Scientist: The target is a helix-turn-helix (HTH) domain-containing protein from Halobacteria, possibly just one domain of it, and the binder is an antibody Fv.

Target: MDRKQRILQALEDADQPLSTNQVADTVDEHWKSVNDDLHEMLAEGEVAKKELSNRLTWWWDREIPL

Starting design: VH: QVQLQESGPGLVKPSETLSLTCTVSGGSSSSRIKIYGWIRQPPGKGLEWIGSIYNSGFTDYNPSLKSRVTISVDTSKNQFSLKMNSMTAADTAVYYCARADIVKKRIGGKKTVTRKYYWGQGTLVTVSS VL: QSALTQPPSVSGAPGQRVAISCTGSSAFIGPGTYVHWYQQLPRTAPKLLIYGNNKRPSGVPDRFSGSQSGTSASLVITGLQPEDEADYFCQSWDLSNLDPVFGTGTKVTVL

Where is the site?

Colleague: It spans an acidic helix end and loop around E12 to P17, the strands and turn from A48 to W59, and the tail from W60 to L66. Binder residues carry VH or VL, numbered sequentially along each chain; unlabelled residues are the target's. All structures and outcomes here are model predictions, plausible but untested.

Scientist: Each trial is compared with the parent, the best design so far. What does VH S52I + VH Y54M do?

Colleague: It ranks about the same. Isoleucine rests against L66, which serine only grazes, while methionine keeps the tyrosine's contacts with P17 and W59 but loses L52. The hydrophobic gain and loss may cancel, and the parent stays.

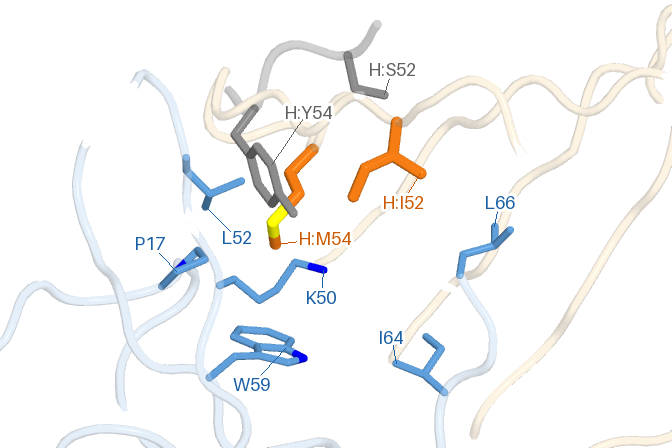
VH Y54M and VH S52I near P17, L52, W59 and L66, with old side chains gray, new ones orange and target residues blue. Each close-up shows one of several predicted models, with close polar atoms joined by dashes; a bond that most other predictions lack is treated as absent in the text.

Scientist: And VH R106V + VL Y34R?

Colleague: Binding is predicted to be essentially unchanged. Valine gives up the CDR-H3 salt bridge to E12, while the new CDR-L1 arginine pairs with D61 and E63. One acidic patch is traded for another, and neither mutation is kept.

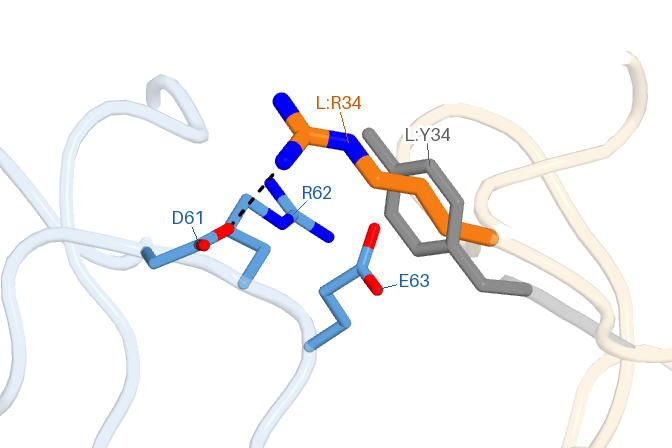
VL Y34R beside target D61, R62 and E63.

Scientist: What about VH R32K + VL L95W?

Colleague: The ranking holds level. Lysine still touches D15 but loses the arginine's salt bridge, and tryptophan lies against R62, which leucine scarcely reaches. These effects may be small or may offset each other.

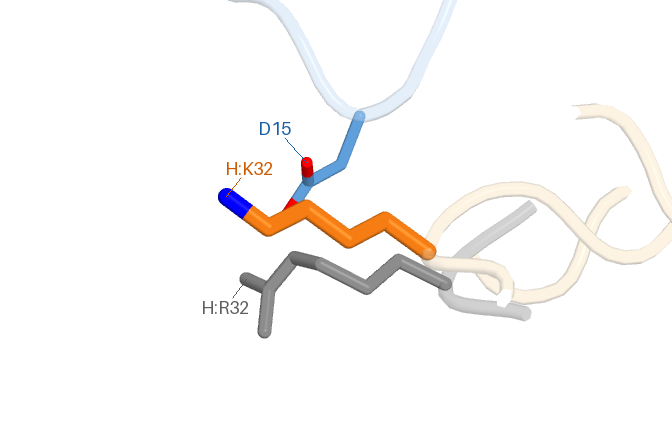
VH R32K beside target D15.

Scientist: How does VH F58L + VH Y117F fare?

Colleague: It ranks much better and becomes the parent. In CDR-H2, leucine retains the contact with L52 and adds Q16. In CDR-H3, phenylalanine sits against P65 as tyrosine does. A branched side chain may fit better by L52, and dropping a hydroxyl may suit the nonpolar proline. The contact changes are modest for such a gain, and neither mutation can be credited alone.

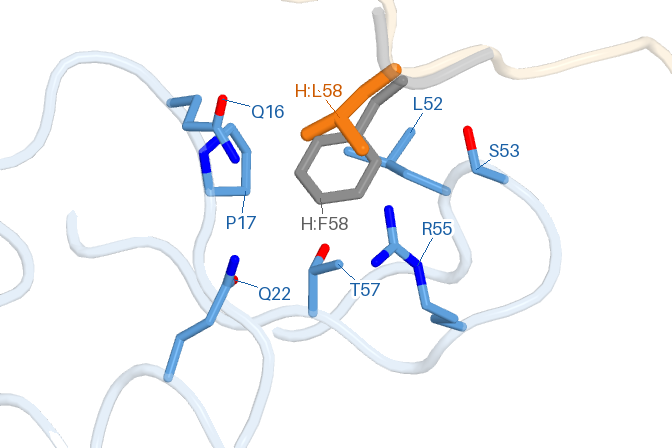
VH F58L with target Q16, P17 and L52.

Scientist: What comes of VL Y34E + VL N97R?

Colleague: There is no clear change in rank. Glutamate loses the tyrosine's contact with E63, as like charges might. Arginine keeps the backbone hydrogen bond to K50 but loses asparagine's contacts with E51, and VL W93 loses its bond to the I64 backbone. The contacts don't explain why these losses are tolerated.

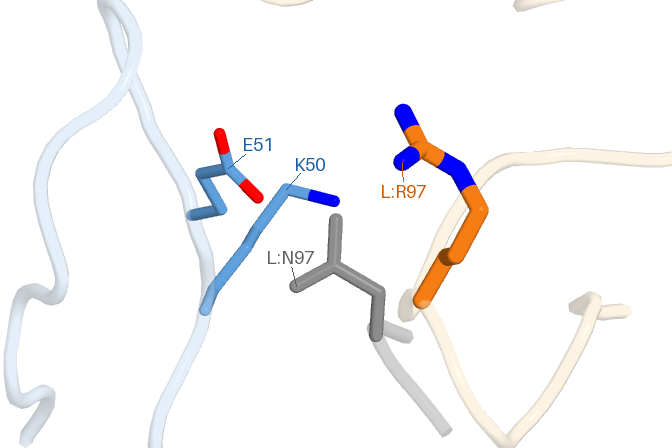
VL N97R beside target K50 and E51.

Scientist: And VL L98F by itself?

Colleague: This is predicted to improve binding, and it is carried forward. The CDR-L3 leucine touches I64; phenylalanine instead lies against A48, K50 and R62, preserving the backbone hydrogen bond to K50. Lysine and arginine have long hydrocarbon stems, so a flat ring plausibly covers useful surface here. VL G32 and VL Y34 also gain contact with R62.

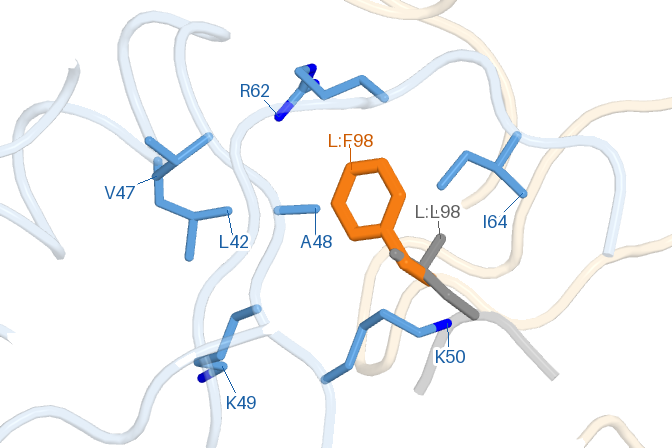
VL L98F among target A48, K50, R62 and I64.

Scientist: What happens with VH Y36A + VH V113M + VL P100E?

Colleague: The design ranks far worse. VH position 36 remains marginal to L66, methionine meets W60 as valine does, and glutamate replaces proline against L66. Elsewhere, VH D60 loses its salt bridge to K50. A charge beside leucine, or the loss of a supporting ring within the Fv, could be responsible.

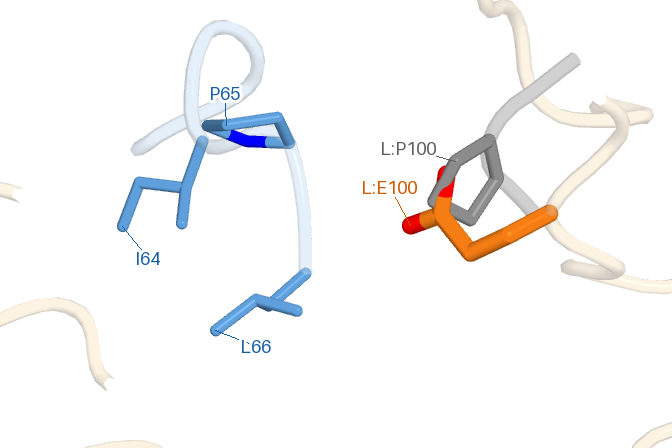
VL P100E near target I64, P65 and L66.

Scientist: How about VL F98Y?

Colleague: It ties with the parent, so phenylalanine stays. Tyrosine makes the same contacts with A48, K50 and R62, including the backbone bond. That suggests the ring matters and the hydroxyl adds little.

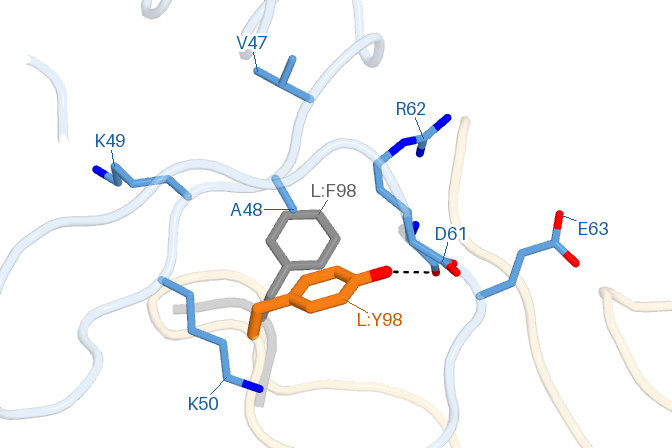
VL F98Y near target A48, K50 and R62.

Scientist: And VL T33V?

Colleague: Predicted binding hardly moves. Threonine and valine are similar in shape, and both only brush R62, so this CDR-L1 hydroxyl seems dispensable.

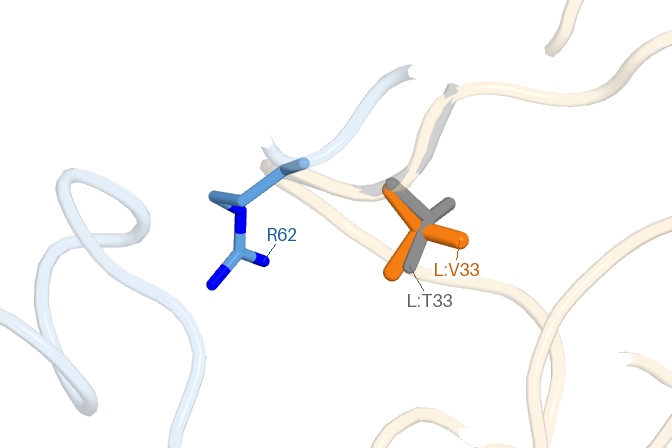
VL T33V near target R62.

Scientist: What does VH G37Y do?

Colleague: It is predicted to impair binding severely. Glycine lies just within reach of L66, whereas tyrosine finds no stable contact and the binder shifts on the target. VH I102 loses W60, VH R115 loses close contact with E63, and VH F117 loses P65. A bulky ring here probably disturbs how the tail is seated.

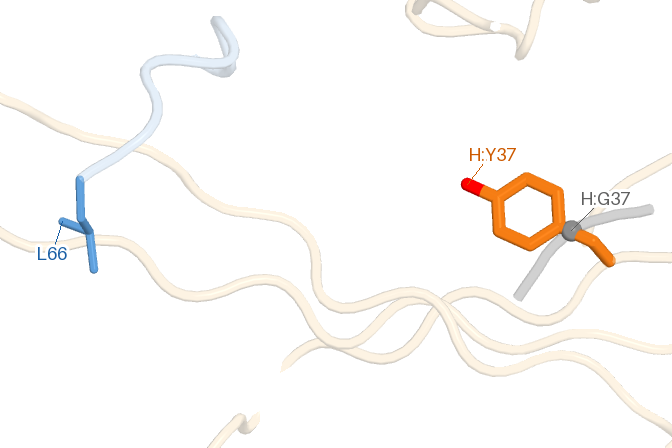
VH G37Y near target L66.

Scientist: What about VH S52P + VH K111R?

Colleague: It ranks much worse. In the parent, the serine touches L66 and the lysine forms a salt bridge with E12. The variant has no reliably predicted placement, so its contacts can't be read. Proline may distort the start of CDR-H2, but the arginine can't be ruled out.

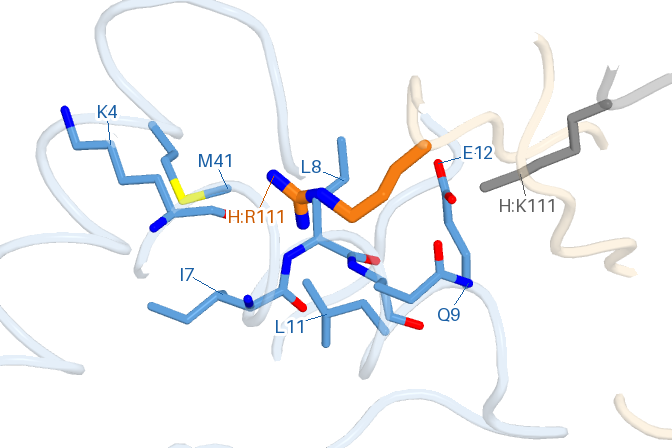
VH K111R laid onto the parent's pose, near target L8, Q9 and E12.

Scientist: And VH S56D?

Colleague: The rank is about the same. Aspartate still touches Q16 but loses serine's hydrogen bond to it, and VH L58 slips off Q16 too. New contacts from CDR-H3 to W59, I64 and L66 may compensate. The parent stands.

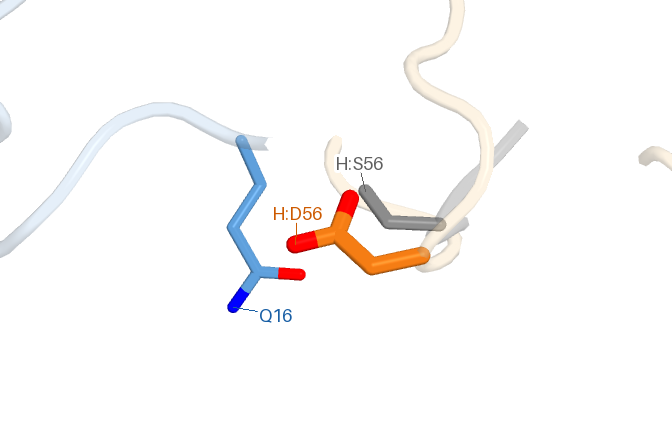
VH S56D beside target Q16.

Scientist: How does VH K34Y + VH Y54F + VH T59S fare?

Colleague: It ranks better and becomes the parent. Phenylalanine holds P17 and L52 and adds W59, which the parent's tyrosine misses. Serine preserves threonine's backbone and side-chain hydrogen bonds with S53, and VH position 34 has no lasting target contact before or after. VH L58 also gains P17, and VH I102 gains W59. Closer packing on this hydrophobic patch is a plausible cause, though no mutation is isolated.

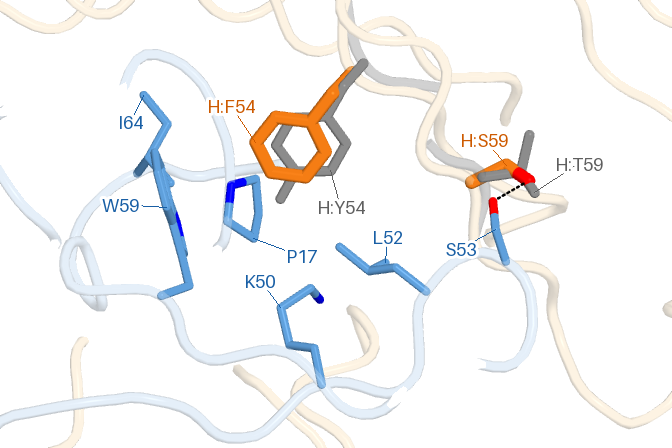
VH T59S and VH Y54F with target P17, L52, S53 and W59.

Scientist: What comes of VH I35V + VH K111H + VL Q91V?

Colleague: Predicted binding is greatly impaired. In this parent, VH I35 rests against I64 and L66, but the shorter valine only skims the tail. Histidine touches E12 without replacing lysine's salt bridge, now made with D13. In VL, valine cannot supply glutamine's hydrogen bond to the P65 backbone. Any of these losses could contribute.

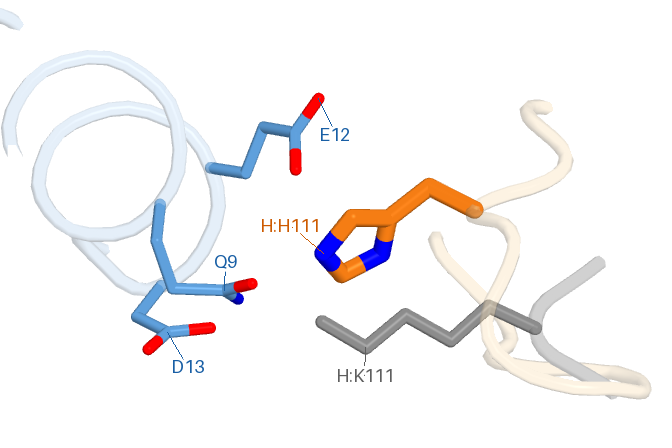
VH K111H near target Q9, E12 and D13.

Scientist: And VH I102V?

Colleague: It ranks level with the parent, which stays. The smaller CDR-H3 side chain keeps W60 and I64 but loses W59 and D61, and VH K111 loses its salt bridge to D13. The retained hydrophobic contacts may be enough.

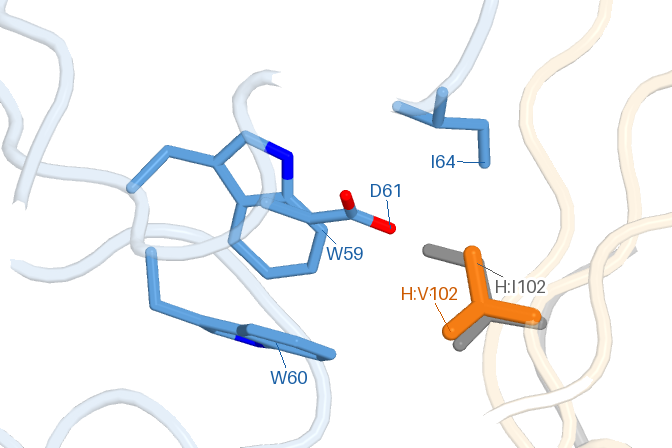
VH I102V among target W59, W60, D61 and I64.

Scientist: What happens with VH G37Y + VH R115Q + VH F117D?

Colleague: It ranks far worse. This time tyrosine touches L66 and hydrogen bonds to its backbone, but VH I35 loses I64 and L66. Glutamine touches P65, giving up arginine's salt bridges to D61 and E63. Aspartate abandons phenylalanine's contacts with P65 and L66. Those changes suit an acidic, hydrophobic tail poorly, but VH G37Y is already damaging alone, so their share is uncertain.

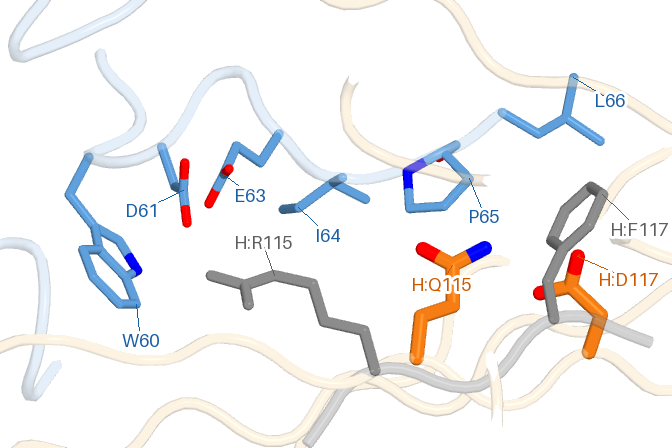
VH R115Q and VH F117D near target D61, E63, P65 and L66.

Scientist: How about VH I35F + VH Y36M?

Colleague: The pair is predicted to impair binding. Phenylalanine keeps isoleucine's contacts with I64 and L66, while methionine loses tyrosine's faint touch on L66. VH I102 and VH R115 both lose close contact with D61, so the CDR-H1 changes may nudge the tail.

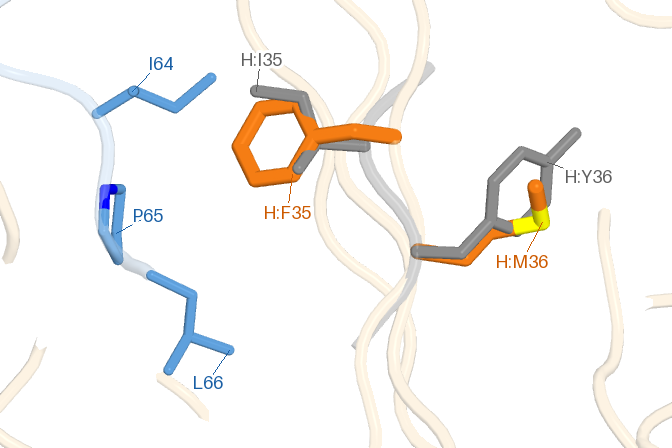
VH I35F and VH Y36M near target I64, P65 and L66.

Scientist: And VH I35F + VH N55M?

Colleague: This ranks worse too. Phenylalanine now keeps only L66, and methionine loses asparagine's slight contact with D15. VH R32 also loses D15, salt bridge included. VH I35F is common to both pairs, which suggests the ring fits poorly, though it never appears alone.

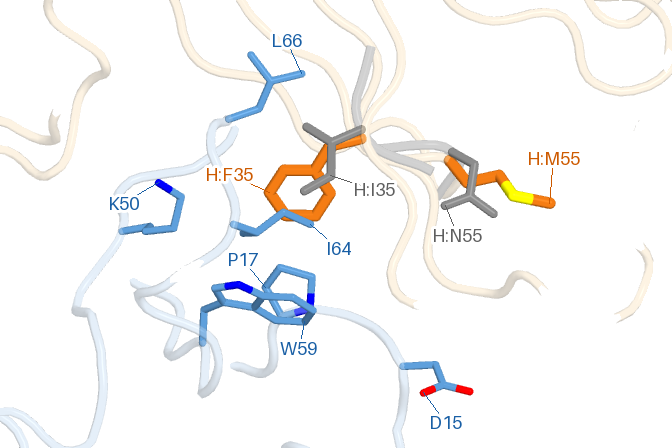
VH I35F and VH N55M near target D15, I64 and L66.

Scientist: Which design is best overall?

Colleague: The one carrying VH K34Y + VH Y54F + VH F58L + VH T59S + VH Y117F + VL L98F. It ranks far better than the start, and its interface is predicted with confidence.

Final design: VH: QVQLQESGPGLVKPSETLSLTCTVSGGSSSSRIYIYGWIRQPPGKGLEWIGSIFNSGLSDYNPSLKSRVTISVDTSKNQFSLKMNSMTAADTAVYYCARADIVKKRIGGKKTVTRKFYWGQGTLVTVSS VL: QSALTQPPSVSGAPGQRVAISCTGSSAFIGPGTYVHWYQQLPRTAPKLLIYGNNKRPSGVPDRFSGSQSGTSASLVITGLQPEDEADYFCQSWDLSNFDPVFGTGTKVTVL

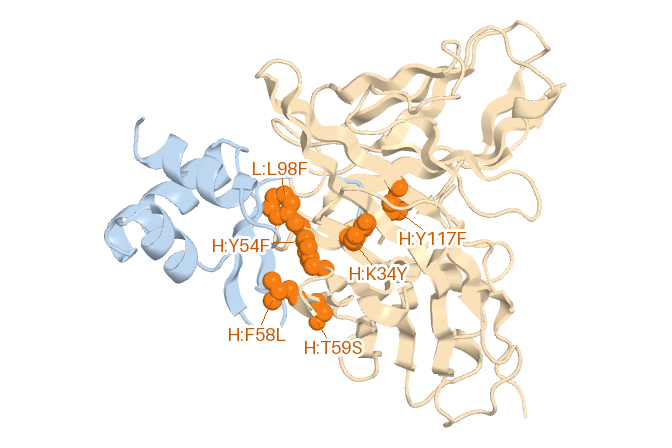
The final complex, with the target pale blue, the binder pale orange and side chains that differ from the start as orange spheres.

Scientist: So what does this target want from a binder?

Colleague: The predictions favor well-fitted nonpolar side chains in three places. VH F54 and VH L58 cover the patch around P17, L52 and W59. An aromatic ring at VL position 98 lies against A48, K50 and R62, the clearest gain from a single mutation. The tail from I64 to L66 is held by VH I35, VH I102, VH F117 and VL W93.

Around these, the best design pairs VH R32 with D15, VH K111 with D13, and VH R115 with D61 and E63. VH S59 hydrogen bonds to S53, and VL Q91 to the P65 backbone. Some outer polar contacts can be traded or lost without changing the rank, and extra salt bridges do not guarantee a gain.

The predictions argue most clearly against bulk in place of VH G37. With less certainty, because these mutations come in groups, they disfavor resizing VH I35, putting proline at VH position 52, removing the ring of VH Y36, and placing acidic side chains against P65 and L66.